# Designing a minibinder against a putative pre-16S rRNA nuclease

The target, a putative pre-16S rRNA nuclease from Gammaproteobacteria: MPDAPTTSGTCLAFDYGSKRIGVAVGETQLQRARPLEVVQNINGTPDWNAINELLQEWQPTDLIVGWPLTEEGLEQAITPHVGGFIKNLKKRYSIPVHKTDERFSSNAAQDVIREQRQSGQRKRKSDHEDIDMVAAALILESWFSLRE

The starting design, a 91-residue minibinder: QFRSFLDFFRPVDPRYRTLARIIIEMLLDAKKKSKKNGKSSKKTSRTVKLARRLLKALKKSVSKEYPGRRELAEEFYEEALREIDEVLDLQ

Co-folded model of the target and the binder:
């Protein structure tokens, strides 16, 4: 007899950046995330129409946002802007919003992402967007692992 | 099939395993969409390119952090490249 899950649901995770916001989707019951898309962030103003469309399509039960801190636990220059983004999410939607400390997401995996963002490879605009989506998936997977 | 995936990442930092799983699932999704459409798309091609770049970077990072695992990292990388080539051949 199948059980009705009491905590199952779709989650969206966000990797907030000054120019772009990476988005990933995952299922709490499966503990799995995948890259989804990138939302533009123009002069600190996210494309809220795009975010609203994502929420309408996926009907997430939880929203997760990566929280940037130094290894010492201090805020970075972008951290207050991430705080503002979280505040706007909470104001616009009645869905729980969680912070995930990016220090816990793995130095090794984040080093791979950071290297790809900084490498001397010829970079197209779309290459940055693709990497941002993968970073969001790492954030969501990190959040799932902390709930275990 | 990515059977070496579990063997390769079992003794390695689980966060490398998470990134590798995400990459593999991206490739499998791209392969499924290719079979459905019968043609390569711009989005599928971009996904395969990204997966290739991330796999190469992942191999490099694991080889650097775990030098005793360098040959296993290379075997995983080569297996993943064969899966990428299969996706491209379906397109």
């Amino acid at each position: 007899m199948p059980d009705a899950p009491t905590t199952s649901g779709t989650c969206l995770a966000f990797d907030y950046g000054s120019k772009r916001i990476g988005v990933a989707v995952g299922e709490t019951q499966l503990q799995r995330a995948r890259p989804l898309e990138v939302v533009q962030n123009i002069n600190g103003t996210p494309d809220w129409n795009a975010i609203n469309e994502l929420l309408q399509e996926w009907q997430p039960t939880d929203l997760i946002v990566g929280w940037p801190l130094t290894e010492e636990g201090l805020e970075q220059a972008i951290t207050p802007h991430v705080g503002g983004f979280i505040k706007n999410l909470k104001k616009r939607y009645s869905i729980p919003v969680h912070k995930t400390d990016e220090r816990f997401s793995s130095n090794a995996a984040q080093d791979v992402i950071r290297e790809q963002r900084q490498s001397g490879q010829r970079k197209r605009k779309s290459d940055h967007e693709d990497i941002d989506m993968v970073a969001a998936a790492l954030i969501l997977e990190s959040w799932f692992s902390l709930r275990e | 099939q990515f059977r070496s995936f579990l063997d390769f990442f079992r003794p390695v930092d689980p966060r490398y395993r998470t990134l590798a799983r995400i990459i593999i699932e991206m490739l499998l999704d791209a392969k499924k969409k290719s079979k459905k459409n019968g043609k390569s798309s711009k989005k599928t091609s971009r996904t395969v390119k990204l997966a290739r770049r991330l796999l190469k970077a992942l191999k490099k990072s694991v080889s650097k952090e775990y030098p005793g695992r360098r040959e296993l990292a290379e075997e995983f990388y080569e297996e993943a490249l064969r899966e990428i080539d299969e996706v491209l051949d379906l397109q």

The binder's second and third helices lie against a site combining the target's strands around R32 and P35 with helical stretches around V112 and L138. Hydrophobic side chains sit among many charged ones.

All structures and binding outcomes here are computed, not measured. Each variant is built on the best design so far, the template. Substitutions are always in the binder, and the residues they touch belong to the target.

1. L19D+K60H+S61V. L19 rests on the target's A109, V112 and L138, K60 forms a salt bridge with E115, and S61 grazes V112 and E115. Against the target, the trio makes for a worse predicted binder. No reliable pose emerges. Burying aspartate among hydrophobic side chains is probably costly, though the other changes may contribute.

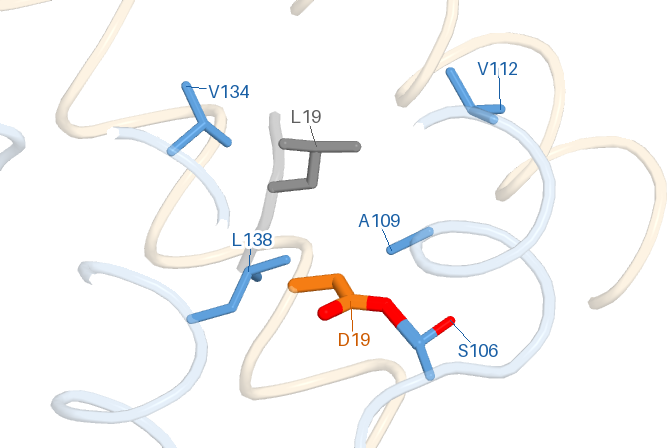
L19D near the target's A109, V112 and L138, with the old side chain gray, the new one orange and target residues blue. Each close-up shows one of several predicted models, with close polar atoms joined by dashes; the discussion ignores those that don't recur across predictions.

2. E25L+M26A+K60I. E25 pairs with the target's R32, M26 lies against P35 and V134, and K60 pairs with E115. Engineered into the template, these substitutions loosen predicted binding. The placement becomes uncertain, plausibly because they remove both charge pairs and shorten a packing side chain.

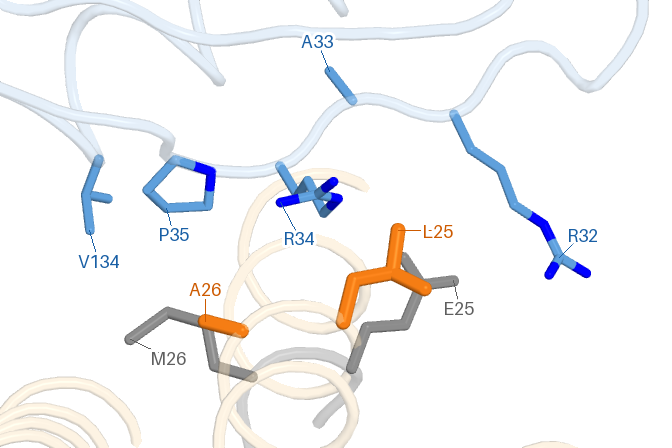
E25L+M26A with the target's R32, P35 and V134.

3. R15Y+L19D+I22H. R15 touches the target's S105 and S106, L19 covers A109, V112 and L138, and I22 meets P35, A137 and L138. The variant is predicted to be a worse binder than the template. It has no dependable pose, perhaps because polar groups replace the greasy pair around the target's L138.

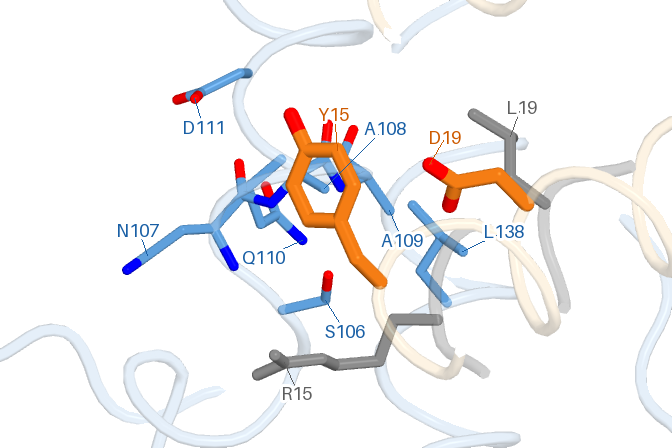
R15Y+L19D laid onto the template's pose, near the target's S106, A109 and L138.

4. R15V+R21K+L50D. R15 lies by the target's S105 and S106, R21 pairs with E141 but sits near the positive R32, and L50 contacts D130 and I131. The combination makes for a worse binder in the prediction. No convincing complex forms, and repulsion between the new aspartate and the target's D130 is one suspect.

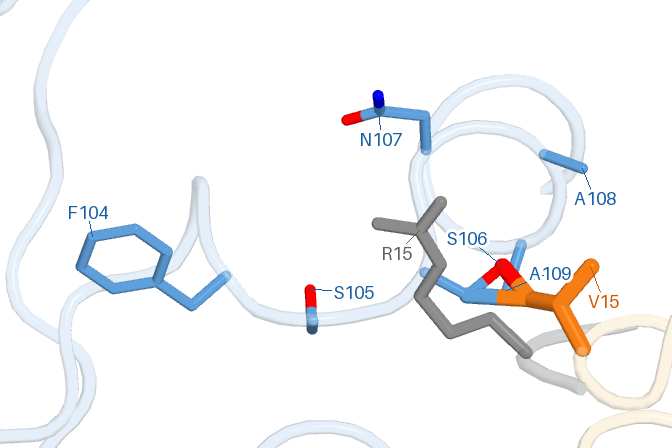
R15V beside the target's S105 and S106.

5. R15G+V48L. R15 leans on the target's S105 and S106, while V48 makes no consistent contact. These substitutions tighten predicted binding greatly, and the variant becomes the template. G15 only brushes S106 and A109, and L48 stays off the target, but the binder's D13 now reaches A108 and its I22 reaches E141. Removing arginine's bulk may let the binder settle, or leucine, a better helix former than valine, may steady the third helix.

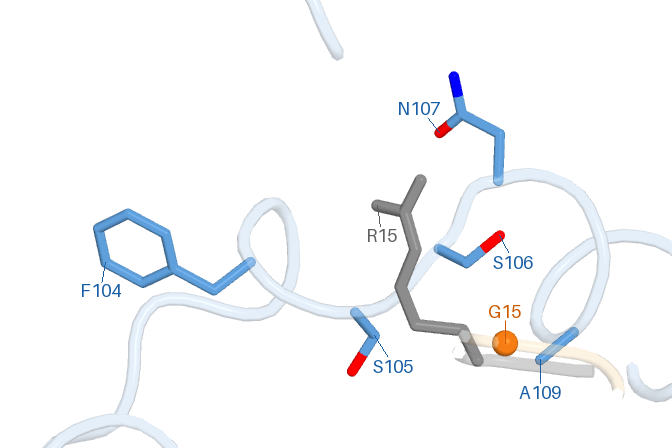
R15G beside the target's S105, S106 and A109.

6. T18P+L19Y+A57V. T18 touches the target's E141, L19 touches V112, and A57 touches Q116. This variant is expected to bind far worse than the template. Its pose is unresolved. Proline may disrupt the second helix, and the larger tyrosine and valine may crowd the interface.

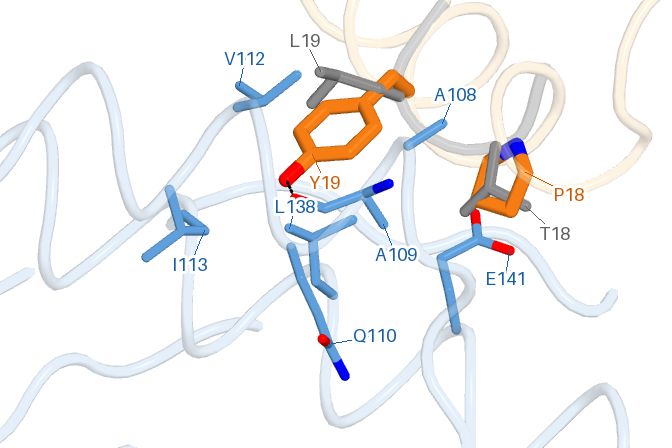
L19Y+T18P near the target's V112, L138 and E141.

7. Y16W+R46K+S61T. Y16 rests on the target's A108, R46 forms a salt bridge with D130, and S61 skims V112. Together the changes make for a much worse predicted binder. All three new side chains make only glancing contact, and the salt bridge disappears. Even conservative swaps can apparently miss the geometry that a partner needs.

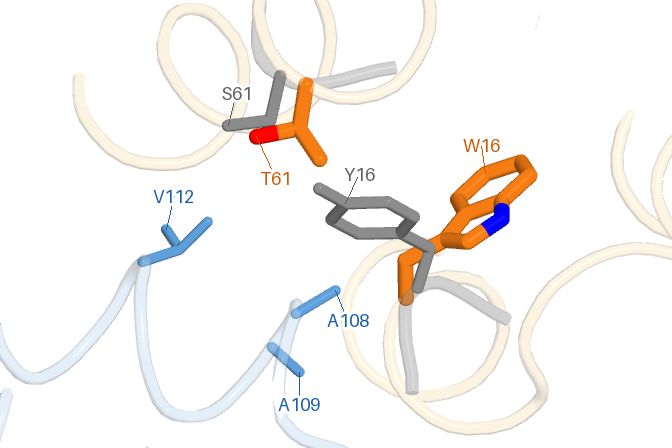
Y16W+S61T with the target's A108, A109 and V112.

8. E25W+S61H. E25 pairs with the target's R32, and S61 hardly reaches V112. In the template, these substitutions tighten modelled binding, and both are carried forward. W25 lies against R34 and P35, while H61 packs against V112 and hydrogen-bonds to E115. The added surface and hydrogen bond seem to outweigh the lost salt bridge.

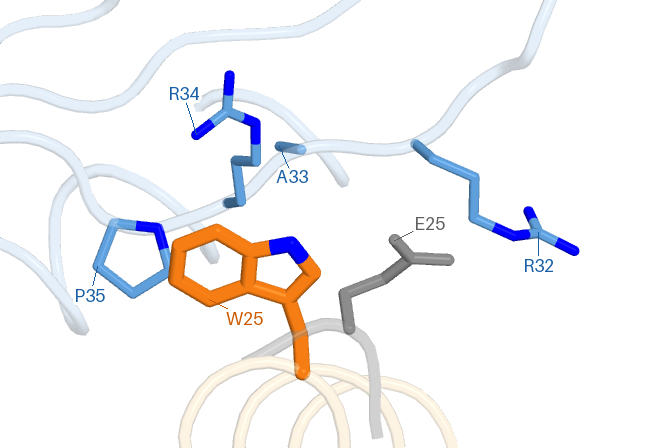
E25W beside the target's R32, R34 and P35.

9. I22E+K43R+L50S. I22 sits among the target's P35, A137 and L138, and K43 grazes L36. L50 lies against D127, D130 and I131, with a backbone hydrogen bond to D127. The variant is a far worse predicted binder than the template. E22 keeps A137 but approaches the like-charged E141, R43 makes no lasting contact, and S50 hydrogen-bonds to D130 but loses I131. That polar bond probably cannot repay the lost hydrophobic packing.

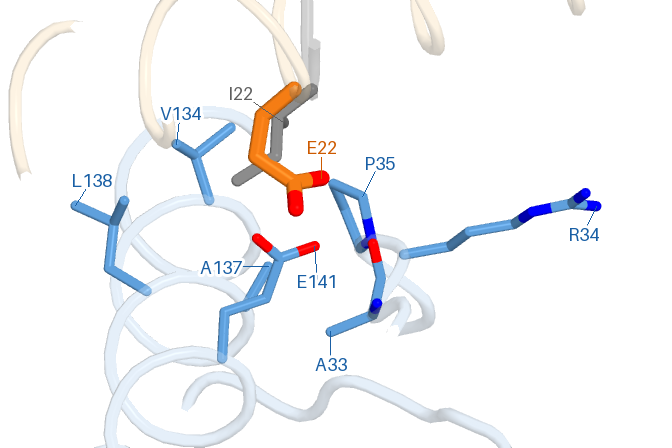
I22E among the target's P35, A137, L138 and E141.

10. I22A+L54K+A57L. I22 contacts the target's P35, A137 and L138, L54 covers I131 and V134, and A57 lightly meets V112, E115 and Q116. The set makes for a far worse binder in the model. No trustworthy pose remains. Alanine may leave a cavity, while lysine brings charge to a hydrophobic patch.

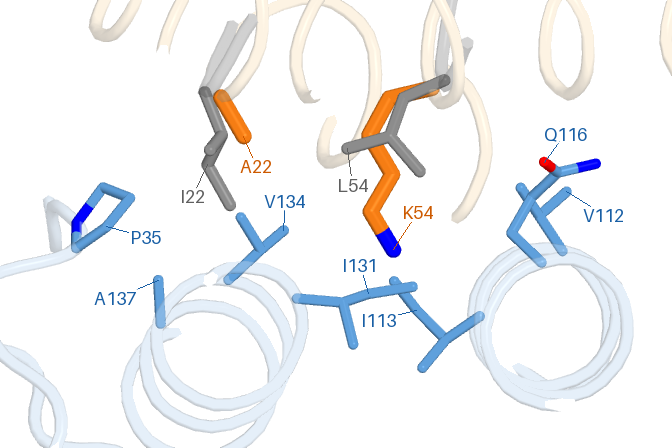
I22A+L54K laid onto the template's pose, with the target's P35, I131, V134 and A137.

11. Q1S+D13N+T18A. Q1 has no regular partner, D13 hydrogen-bonds to the target's S106 and touches A108, and T18 meets L138 and E141. Engineered into the template, the trio tightens predicted binding and is kept. S1 remains free, N13 only skims its neighbours, and A18 retains E141. The pose shifts: the binder's L19 gains A109 and L138, and its R21 hydrogen-bonds to the backbone of Q31. The smaller alanine may allow this seating, though its effect is not isolated.

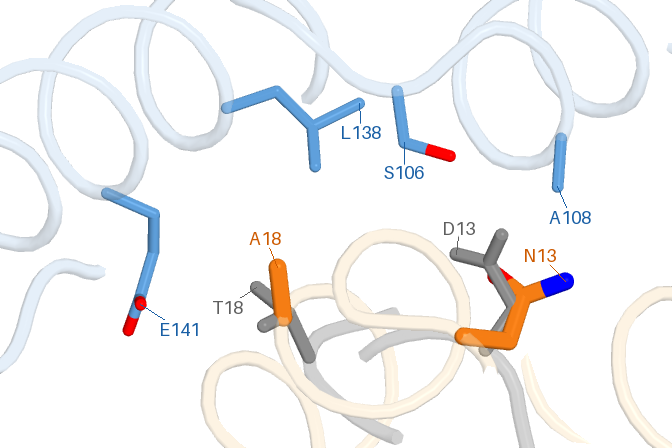
T18A+D13N with the target's S106, A108, L138 and E141.

12. L50V+R53M. L50 touches the target's P35, D130 and V134. R53 hydrogen-bonds to Q116 and the D127 backbone and lies against I131. The variant is computed to bind far worse than the template. V50 reaches only D127 and D130, and M53 rests on K123. Valine seems too short for the hydrophobic contacts, and methionine cannot donate arginine's hydrogen bonds.

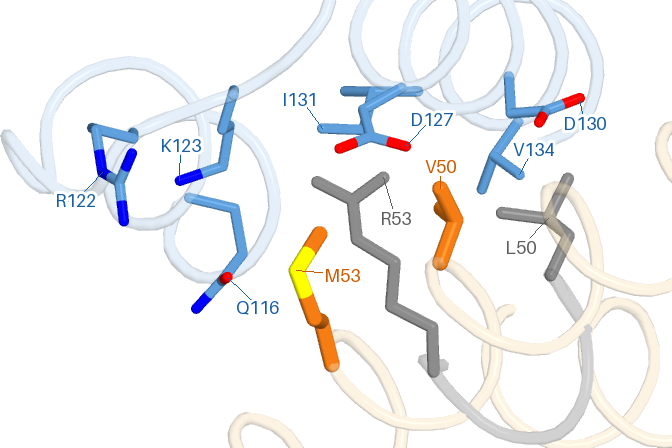
R53M+L50V near the target's Q116, K123, D127, D130 and V134.

13. L19N+M26F. L19 nestles against the target's A109, V112 and L138, and M26 against P35. The pair makes for a much worse predicted binder. The binder finds no reliable placement, which suggests that even an uncharged polar residue suits position 19 poorly, although phenylalanine could share the blame.

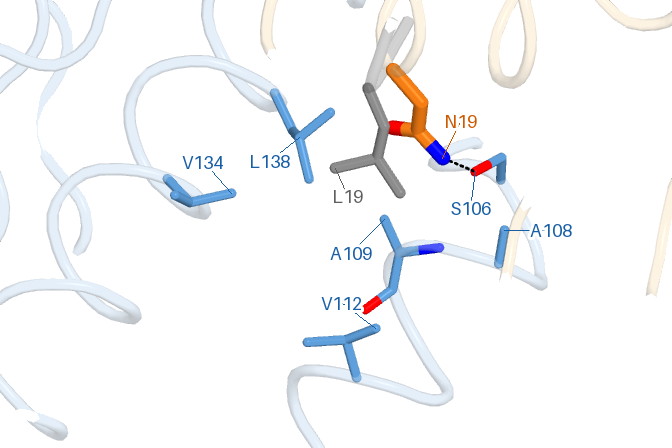
L19N among the target's A109, V112 and L138.

14. W25G+M26L. The binder's W25 now spreads over the target's V25 to E27 and R32 to R34, and M26 touches P35. These substitutions loosen predicted binding. L26 keeps P35, but G25 has no steady contact, and the binder's L19 loses A109 and L138. The missing ring is the likelier cause.

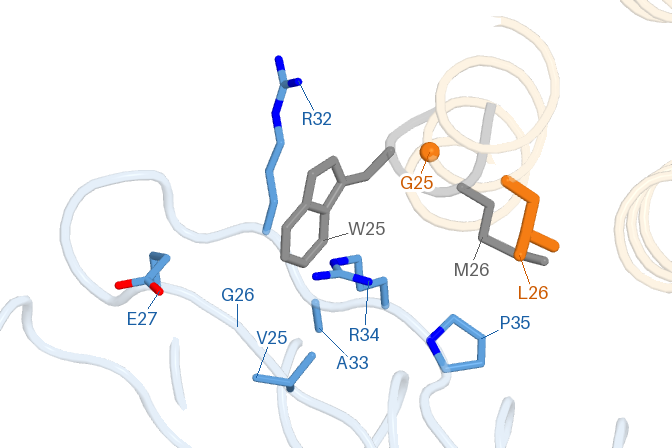
W25G+M26L over the target's V25 to E27 and R32 to P35.

15. N13Q+R53E. N13 brushes the target's S106 and A108, while R53 bonds to Q116 and the D127 backbone and touches I131. This is a far worse predicted binder than the template. Q13 grazes A108, and E53 scarcely reaches Q116. Glutamate gives up the hydrogen bonds and is probably unwelcome near the target's acidic D127 and D130.

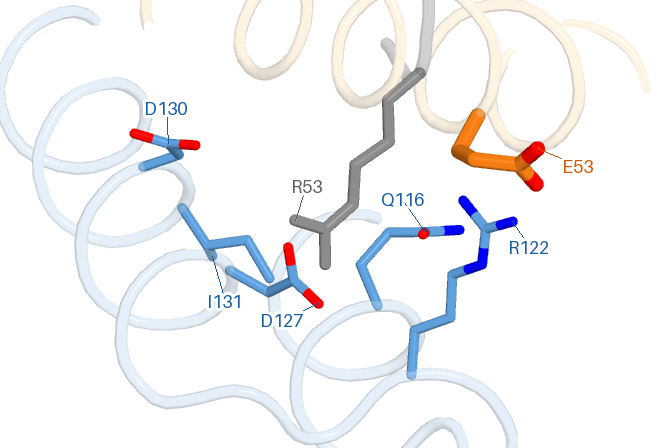
R53E with the target's Q116, D127, D130 and I131.

16. L19E+A57I+K60P. L19 covers the target's A109, V112 and L138, A57 meets Q116, and K60 pairs with E115. The changes make for a far worse modelled binder. No credible pose appears. Buried charge, crowding and a mid-helix proline are all plausible causes.

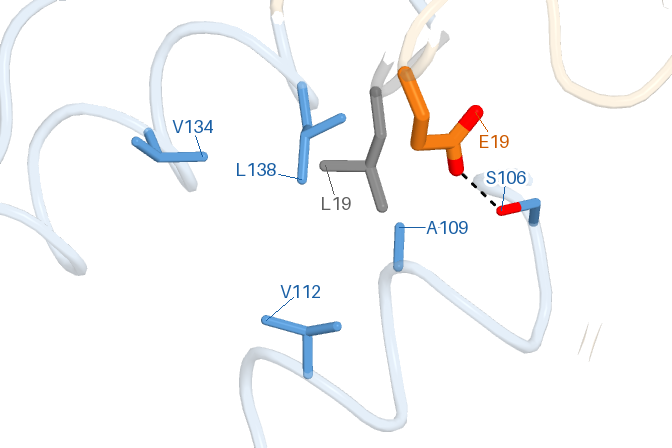
L19E near the target's A109, V112 and L138.

17. A18T+L48V+H61S. A18 touches the target's E141, L48 has no steady partner, and H61 lies against D111, V112 and E115, hydrogen-bonding to E115. Restoring these starting residues loosens predicted binding sharply. T18 keeps E141 and V48 stays off the target, but S61 makes only faint contact and loses the hydrogen bond. At least one of the replaced residues seems important, with histidine's role the most visible.

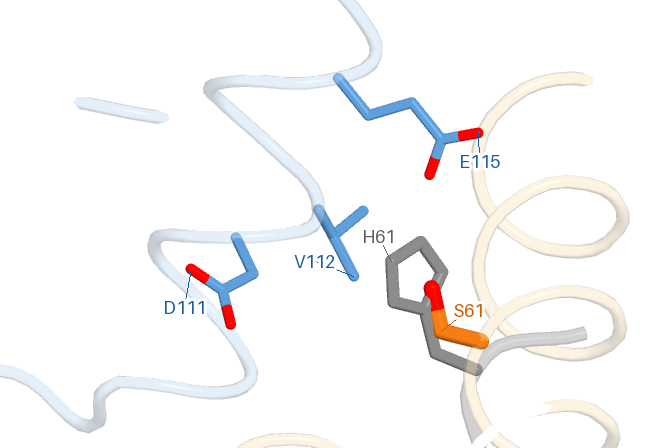
H61S beside the target's D111, V112 and E115.

18. A18E+M26F. A18 rests on the target's E141, and M26 on P35. The variant is expected to be a much worse binder than the template. F26 adds contact with V134, but E18 sits against the acidic E141, and the binder's L19 loses L138. Bulk or repulsion may unseat the helix. A pose survives with F26 here, pointing to L19N as the reason variant 13 has none.

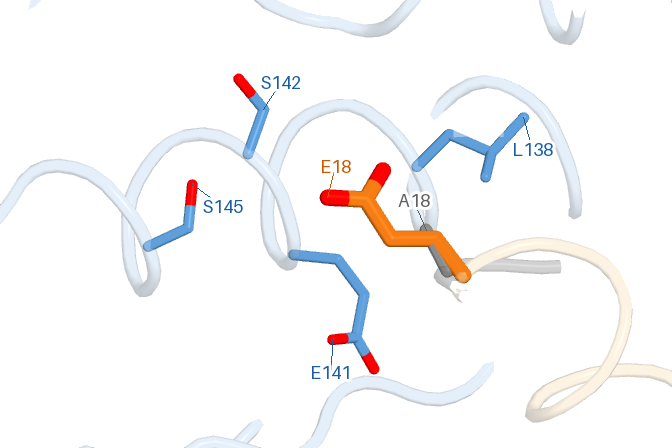
A18E near the target's L138 and E141.

19. R46S+L50M. R46 forms salt bridges with the target's E129 and D130, and L50 touches P35, D130 and V134. Against the target, the pair makes for a far worse predicted binder. S46 just grazes D130, and M50 keeps only that residue. Lost charge pairing and poorer hydrophobic fit probably both contribute.

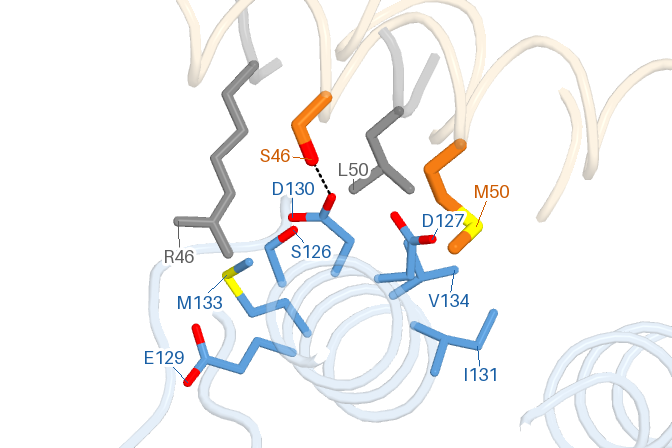
L50M+R46S with the target's E129, D130 and V134.

The best design is variant 11, predicted to bind far better than the start, with a confidently modelled interface. It carries Q1S+D13N+R15G+T18A+E25W+V48L+S61H.

Its sequence: SFRSFLDFFRPVNPGYRALARIIIWMLLDAKKKSKKNGKSSKKTSRTLKLARRLLKALKKHVSKEYPGRRELAEEFYEEALREIDEVLDLQ

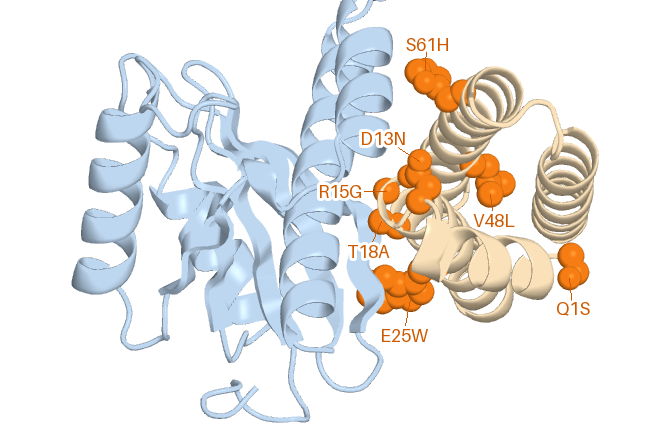
The final complex, with the target pale blue, the binder pale orange and the side chains that differ from the start as orange spheres.

Every variant changes several positions, so what this target wants is an inference from patterns. The predictions favor an aliphatic centre, with the binder's L19 and I22 around the target's L138, and its L50 and L54 against V134. They favor a broad aromatic ring at binder position 25 over the target's strands, and histidine at 61 to reach V112 and E115.

Around that centre, they favor positive binder side chains: R21 for the target's E141, R46 for E129 and D130, K60 for E115, and R53 to hydrogen-bond with Q116 and the D127 backbone. Small residues at binder positions 15, 18 and 57 and leucine at 48 accompany the best result.

The predictions disfavor polar or charged replacements in the hydrophobic centre, tyrosine at 19, shorter side chains at 22 and 50, acids facing the target's D130 or E141, and proline within either contacting helix.